# Nanobody variants against a Ner family regulatory protein

An aspartate in a loop of the target, a Ner family regulatory protein from Enterobacterales, was the most distinctive residue of the site, with much of the starting nanobody's CDR2 loop gathered around it. All structures and effects on binding described here were computed, and none was measured experimentally.

Target sequence: MNMQKTDWHTADIIAALRKKGTSLAEVSRNAGLSSSTLANALSRPWPKGEWLIARAIDVHPAEIWPSRYYHPVTHELLDREKLMRRLPHNERKTTTPTTNSTP

Starting nanobody: EVQLVESGGGLVQPGGSLRLSCAASRFNLDDYRNYWVRQAPGKGLEWVSEISVFGKTIKYPDSVKGRFTISRDNAKNTLYLQMNSLRPEDTAVYYCAASIRRVDRYTGNFPFDYRGQGTLVTVSS

Predicted structure:
């Protein structure tokens, strides 16, 4: 039994997009990129492109590309964007003061 | 520490309703598939509901379809299960859970990335 999932085949990614009524080129254009740009995520690691594709399919990108998101030895999910998403002192809020902690 | 905390369980009469809540801390629920599963006394875990990562797909087994509704409030980082028309066979401990991959019912094993401690629902006259 294969304990580590393998990356989806490109054909399966394209099929999944078609099942959602879209295409790789359409997702690319809707994100403000050229029609061919998002195909780069199929060839090499690119978190932004991966999330664009994964959102269109409605899965986490670690399901499509386990090799890009899981540590090869520990099998722990890698946090490729942790600091940008959840830290109290550098969050999305525009009004937060400069300090990284507030007593 | 990452936690999922369920609340809203209790004793209710047949035909009644309850709303379960599951608050997540230290991770975003909307990065994961979210599930409700339940365990009746002396039984194994049974899948009750699933909502996809971006909320585009929602699934229920036939045993609860039409009576239970899963939802998620991303701003509050909270998952809900609205349970209507409750029956005695719905008596169970209910758990919320999160997983990157879809959980396969046929394995009998639910390898969730996170699971809460559970909240008891008792449906009895």
């Amino acid at each position: 039994m294969n304990m580590q999932k393998t990356d989806w085949h490109t054909a399966d990614i394209i099929a999944a997009l078609r099942k959602k009524g879209t295409s790789l080129a359409e997702v690319s254009r809707n994100a403000g990129l050229s029609s061919s740009t998002l195909a780069n995520a199929l060839s090499r690691p690119w978190p932004k492109g991966e999330w664009l594709i994964a959102r269109a399919i409605d899965v986490h990108p670690a399901e499509i590309w386990p090799s890009r998101y899981y540590h090869p030895v520990t099998h722990e999910l890698l946090d490729r964007e942790k600091l940008m998403r959840r830290l109290p002192h550098n969050e999305r809020k525009t009004t937060t003061p400069t300090t990284n902690s507030t007593p | 520490e990452v936690q999922l905390v369920e609340s809203g369980g209790g004793l209710v009469q047949p035909g009644g309703s309850l709303r379960l809540s599951c608050a997540a801390s230290r991770f975003n629920l909307d990065d994961y598939r979210n599930y409700w599963v339940r365990q009746a006394p002396g039984k194994g875990l049974e899948w009750v509901s699933e909502i996809s990562v971006f909320g585009k797909t929602i699934k229920y087994p036939d045993s609860v379809k039409g009576r239970f509704t899963i939802s998620r409030d991303n701003a509050k980082n909270t998952l809900y299960l609205q349970m209507n028309s409750l029956r005695p066979e719905d008596t169970a401990v209910y758990y919320c859970a999160a997983s990157i991959r879809r959980v396969d019912r046929y394995t009998g094993n639910f390898p969730f990335d996170y699971r809460g401690q559970g909240t008891l629902v008792t449906v009895s006259s």

Residues were numbered sequentially along each chain, without an antibody numbering scheme. The target's aspartate, Asp58, formed hydrogen bonds with binder Ser52, Phe54 and Lys56, while binder Val53 rested against target Val59. From CDR1, Asp31 met target His60 and Arg33 paired with target Glu63. From CDR3, Ile100 lay against the target around Ala62, and Arg101 reached target Lys5. Each design made a single change to the incumbent, the best binder up to that point.

## CDR1 and CDR3 around target Glu63

The first design changed arginine 33 to tyrosine in CDR1, where the arginine had formed a salt bridge with target Glu63. Predicted affinity fell sharply, and the starting design remained the incumbent. The variant could not be placed reliably on the target, probably because a neutral aromatic ring could not replace the charge pairing.

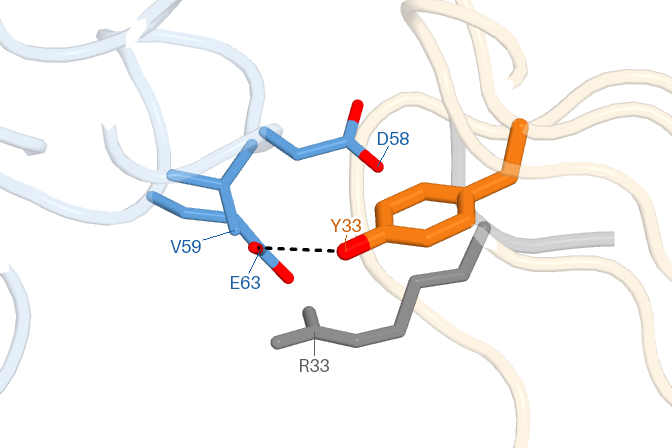
Binder arginine 33 (gray) to tyrosine (orange), with target Asp58, Val59 and Glu63 in blue. Only one of the repeated predictions is pictured each time, with dashes for its possible hydrogen bonds; the text follows the consensus of the predictions, so the two can differ.

Changing asparagine 28 to glutamate altered a CDR1 residue that had no consistent contact with the target. The design ranked about level with the incumbent and was set aside. Although the binder shifted, the glutamate also found no stable partner, suggesting that this position lay outside the interface.

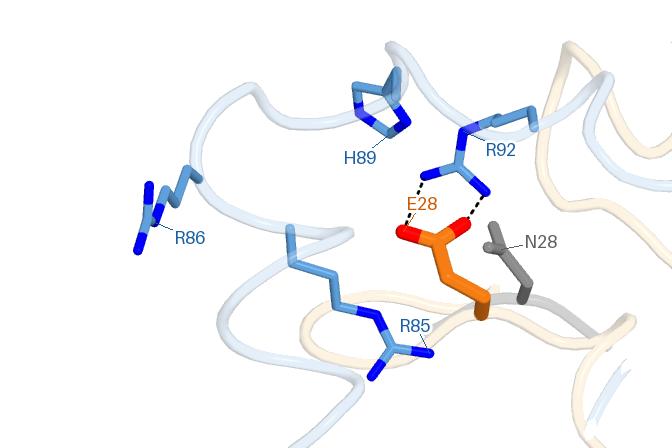
Binder asparagine 28 to glutamate, with target Arg85, Arg86, His89 and Arg92.

In CDR3, a change of isoleucine 100 to glutamate replaced a side chain nestled against target His60, Ala62, Glu63 and Leu77. The result was a large predicted loss, and the isoleucine stayed. No dependable binding arrangement emerged. A carboxylate would plausibly be costly to bury on this partly nonpolar patch, especially beside target Glu63.

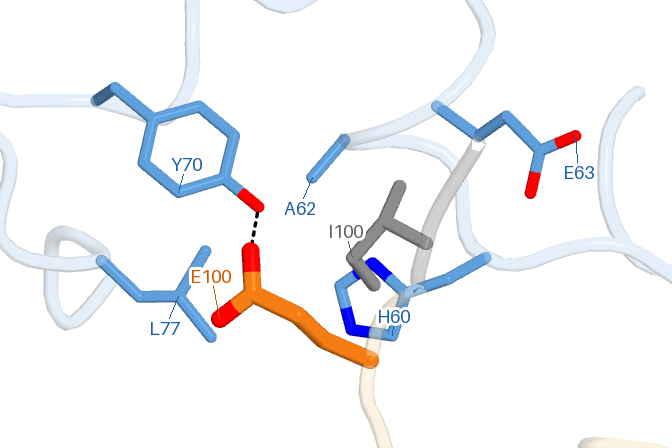
Binder isoleucine 100 to glutamate, with target His60, Ala62, Glu63 and Leu77.

Farther along CDR3, proline 111, which made no lasting target contact, was changed to glutamate. Predicted affinity rose, and this design became the incumbent. The binder moved on the target, but Glu111 made no lasting contact either, so the contacts did not explain the gain. An indirect effect on loop shape was one possibility.

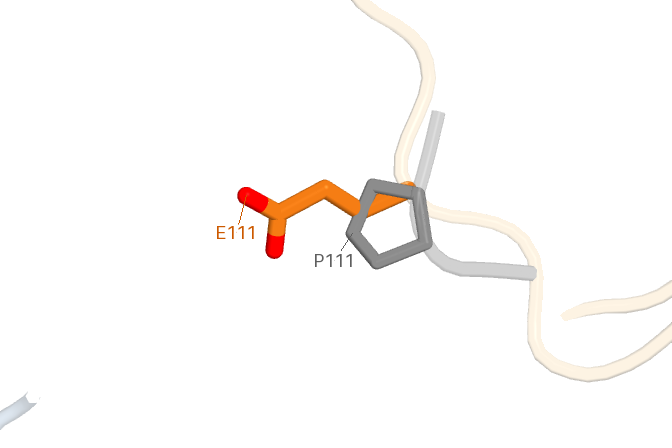
Binder proline 111 to glutamate, with no target residue close enough to show.

## The Trp51 face of the target and the rim of CDR3

Phenylalanine 54 in CDR2 was changed to tyrosine. It had lain against target Trp51, Arg55 and Asp58, with a backbone hydrogen bond to Asp58. The design ranked lower and was dropped. Tyr54 kept the Arg55 and Asp58 contacts and hydrogen-bonded to Arg55, but lost Trp51. In the shifted complex, binder Asp31 met that tryptophan and binder Val53 gained a backbone hydrogen bond to target Asp58. These additions apparently did not offset the disturbed fit of the ring.

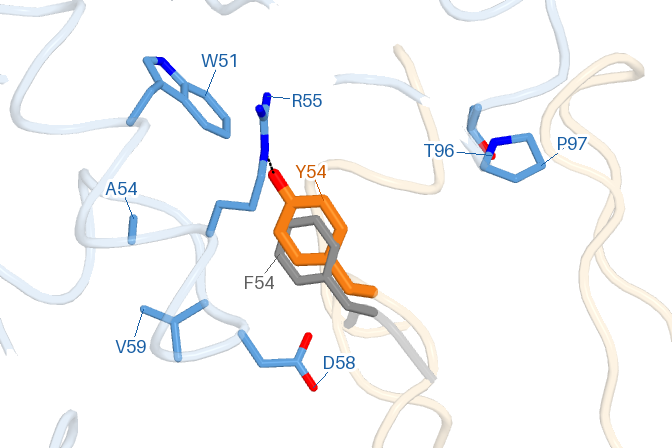
Binder phenylalanine 54 to tyrosine, with target Trp51, Arg55 and Asp58.

Arginine 102 in CDR3, which had no regular partner on the target, was changed to proline. This brought a predicted gain, and Pro102 joined Glu111 in the incumbent. The binder repositioned, with the proline only grazing target Glu63. So faint a contact explained little, although proline restricts the backbone and may have steadied the loop carrying Ile100.

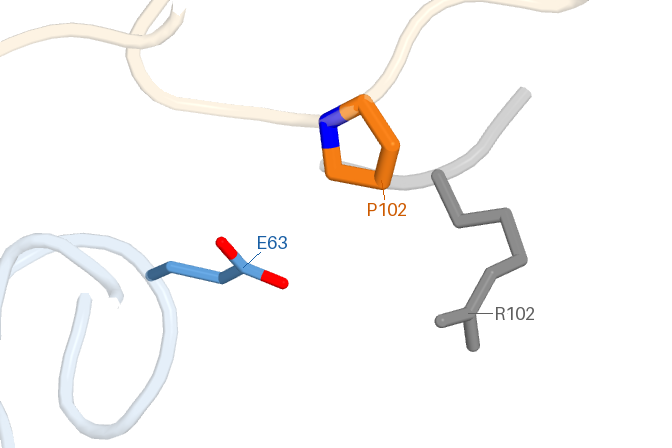
Binder arginine 102 to proline, with target Glu63.

Another design changed phenylalanine 54 to tryptophan. In the incumbent, the phenylalanine touched target Trp51, Arg55, Asp58 and now also Arg92. Predicted affinity fell steeply, and the change was discarded. The binder shifted, and Trp54 lost Arg92 but kept the other contacts and added a hydrogen bond to the backbone of target Val59. The contacts alone did not account for so large a loss. Together with the tyrosine result, it suggested a site poorly suited to rings larger or more polar than phenyl.

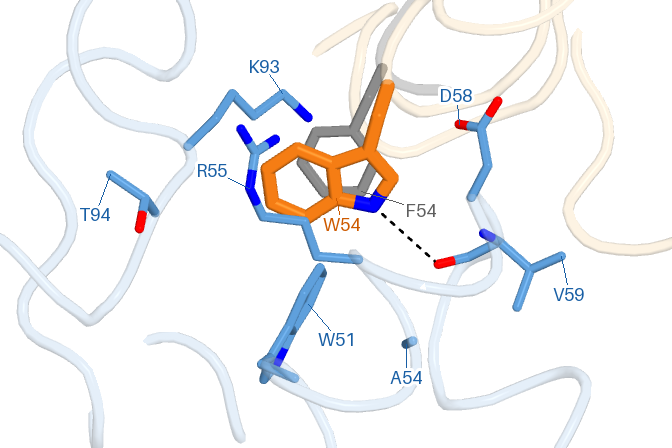
Binder phenylalanine 54 to tryptophan, with target Trp51, Arg55, Asp58 and Val59.

Aspartate 31 in CDR1, by then only brushing target Trp51, His60 and His89, was changed to phenylalanine. Predicted affinity was essentially unchanged, and the incumbent stood. Phe31 settled against target Trp51, but the binder moved and its Lys56 lost the backbone hydrogen bond to target Asp58. The two effects may have cancelled.

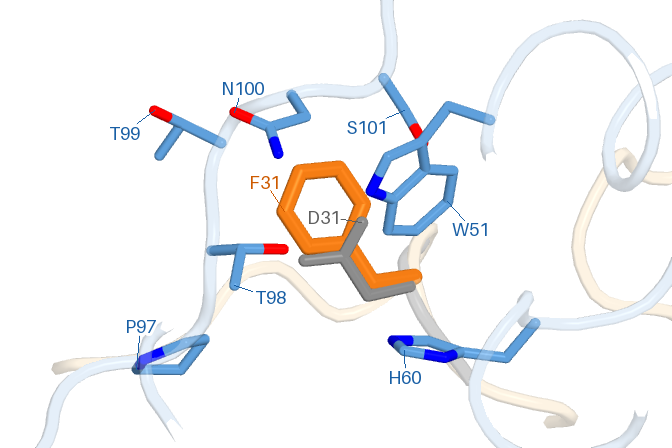
Binder aspartate 31 to phenylalanine, with target Trp51 and His60.

## CDR2 around target Asp58

Serine 52, a CDR2 residue hydrogen-bonded to target Asp58, was changed to threonine. The change was expected to reduce affinity and was not kept. Thr52 preserved the hydrogen bond and also pressed against the aspartate as the binder shifted. Its extra methyl group may have crowded a closely fitted polar contact.

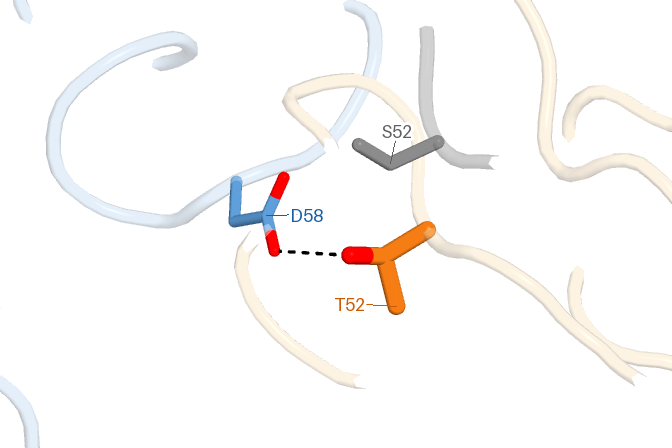
Binder serine 52 to threonine, with target Asp58.

Lysine 56 in CDR2 was changed to aspartate. The lysine had hydrogen-bonded to the backbone of target Arg55 and lain along target Asp58, with which it also made a backbone hydrogen bond. This design ranked far lower and was rejected. It gave no reliable model of the complex, most likely because the new negative charge was repelled by target Asp58.

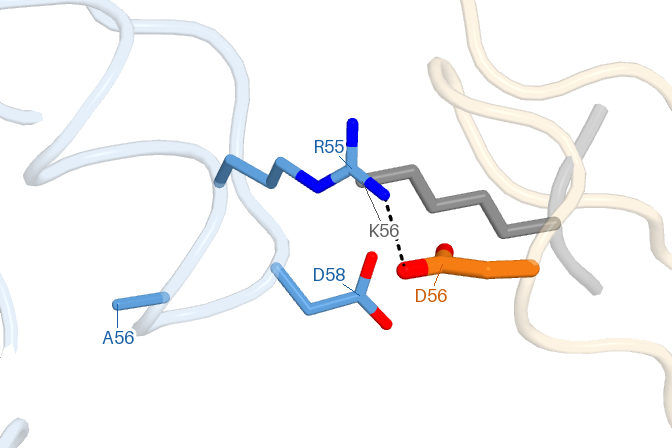
Binder lysine 56 to aspartate, with target Arg55, Ala56 and Asp58.

A change of lysine 56 to histidine started from the same contacts with target Arg55 and Asp58. Predicted affinity held steady, and the lysine was retained. His56 kept the Asp58 interactions without the bond to Arg55, while binder Asp30 gained a salt bridge with target Lys93. A full positive charge therefore seemed dispensable here, consistent with the aspartate having suffered from its negative one.

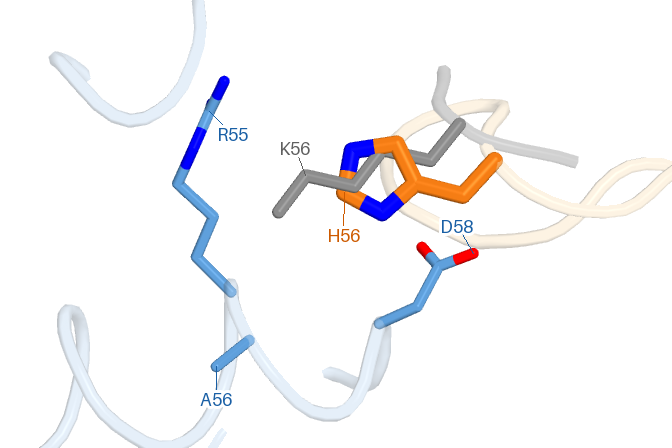
Binder lysine 56 to histidine, with target Arg55, Ala56 and Asp58.

The adjacent glycine 55, in marginal contact with target Asp58, was changed to serine. There was no clear predicted gain or loss, so the glycine stayed. Ser55 touched the aspartate just as lightly, while the binder shifted and its Lys56 lost the backbone hydrogen bond to that residue. The loop appeared to have room for a small side chain without benefiting from it.

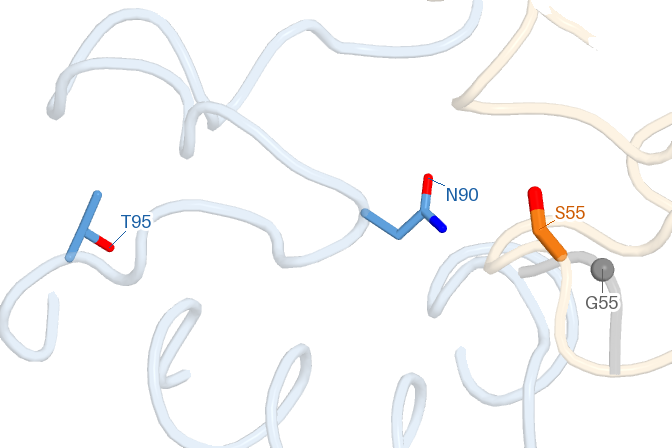
Binder glycine 55 to serine, with target Asn90 and Thr95.

## The target's Glu63 patch and its periphery

In CDR3, isoleucine 100 was changed to serine, replacing the side chain that covered target His60, Ala62 and Glu63. A large predicted loss followed, leaving the incumbent in place. The binder had no well-defined position on the target. Since a small neutral residue fared poorly, as glutamate had, the loss of hydrophobic bulk was the likely common cause.

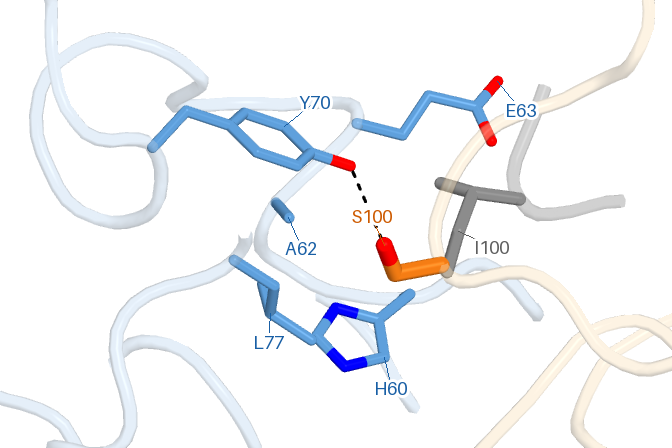
Binder isoleucine 100 to serine, with target His60, Ala62, Glu63 and Leu77.

Its neighbor arginine 101, which leaned on target Lys5, was changed to glutamine. The design ranked about the same and was not carried forward. In a shifted complex, Gln101 contacted both Lys5 and Glu63 of the target. This position seemed to accept a long polar side chain with or without a positive charge.

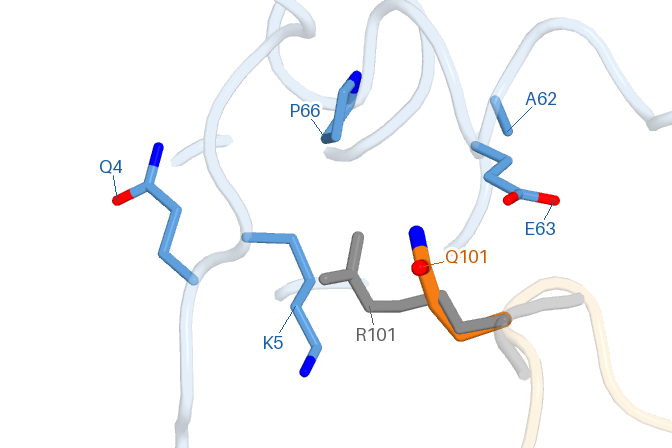
Binder arginine 101 to glutamine, with target Gln4, Lys5 and Glu63.

Changing aspartate 30 to serine altered a CDR1 residue that had a backbone hydrogen bond to target Arg92. The design ranked higher and became the incumbent, adding Ser30 to Pro102 and Glu111. The binder moved, and the serine made no persistent target contact, leaving the gain without a direct explanation. Removing a negative charge may have altered how CDR1 sat.

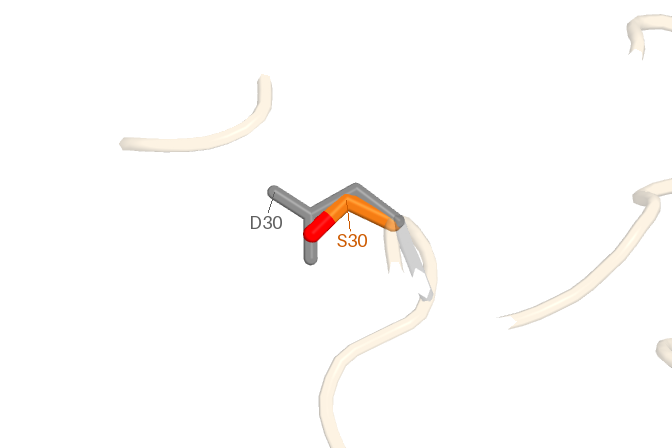
Binder aspartate 30 to serine, with the old binder overlaid on the new pose and no target residue close enough to show.

Arginine 33 in CDR1, still salt-bridged to target Glu63, was changed to valine. Predicted affinity fell by a wide margin, and the arginine was kept. The model could not dock this variant with confidence. Both a small aliphatic residue and a large aromatic one had caused large predicted losses here, pointing to the missing salt bridge more than to size.

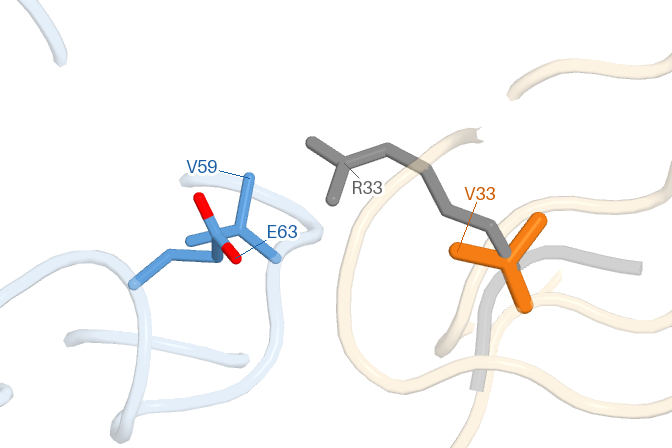
Binder arginine 33 to valine, with target Val59 and Glu63.

## The interface as a whole

The best design combined three changes: aspartate 30 to serine, arginine 102 to proline and proline 111 to glutamate. It ranked far higher than the starting nanobody, and its interface was predicted with moderate confidence.

Best design: EVQLVESGGGLVQPGGSLRLSCAASRFNLSDYRNYWVRQAPGKGLEWVSEISVFGKTIKYPDSVKGRFTISRDNAKNTLYLQMNSLRPEDTAVYYCAASIRPVDRYTGNFEFDYRGQGTLVTVSS

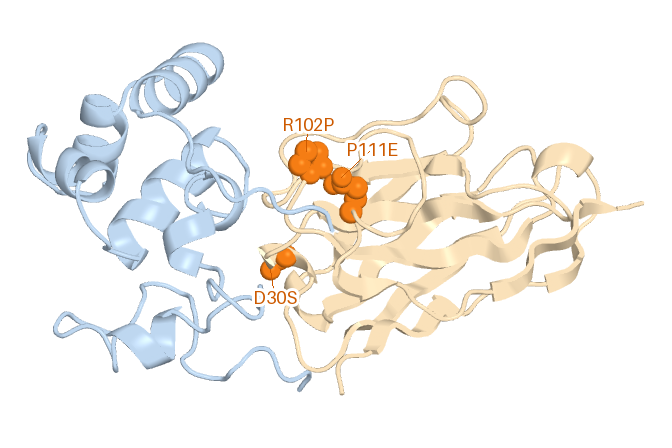
The whole final complex, with the target in pale blue, the binder in pale orange and the side chains that differ from the start as orange spheres.

The predictions favored a binder that held target Asp58 with CDR2 and met target Glu63 with CDR1 and CDR3. In CDR2, this meant a small hydrogen-bonding serine at 52, a plain phenyl ring at 54 against target Trp51 and Arg55, and lysine or histidine at 56. Binder Val53 contacted target Val59 but was never varied. Around target Glu63, the preferred binder residues were a positively charged arginine at 33 and a hydrophobic isoleucine at 100.

Binder positions 28, 31, 55 and 101 tolerated the replacements tried, and the predicted gains came from Ser30, Pro102 and Glu111, which had little or no target contact. The predictions argued against a branched side chain at 52, a larger ring at 54, a negative charge at 56, a polar or acidic residue at 100, and loss of the positive charge at 33.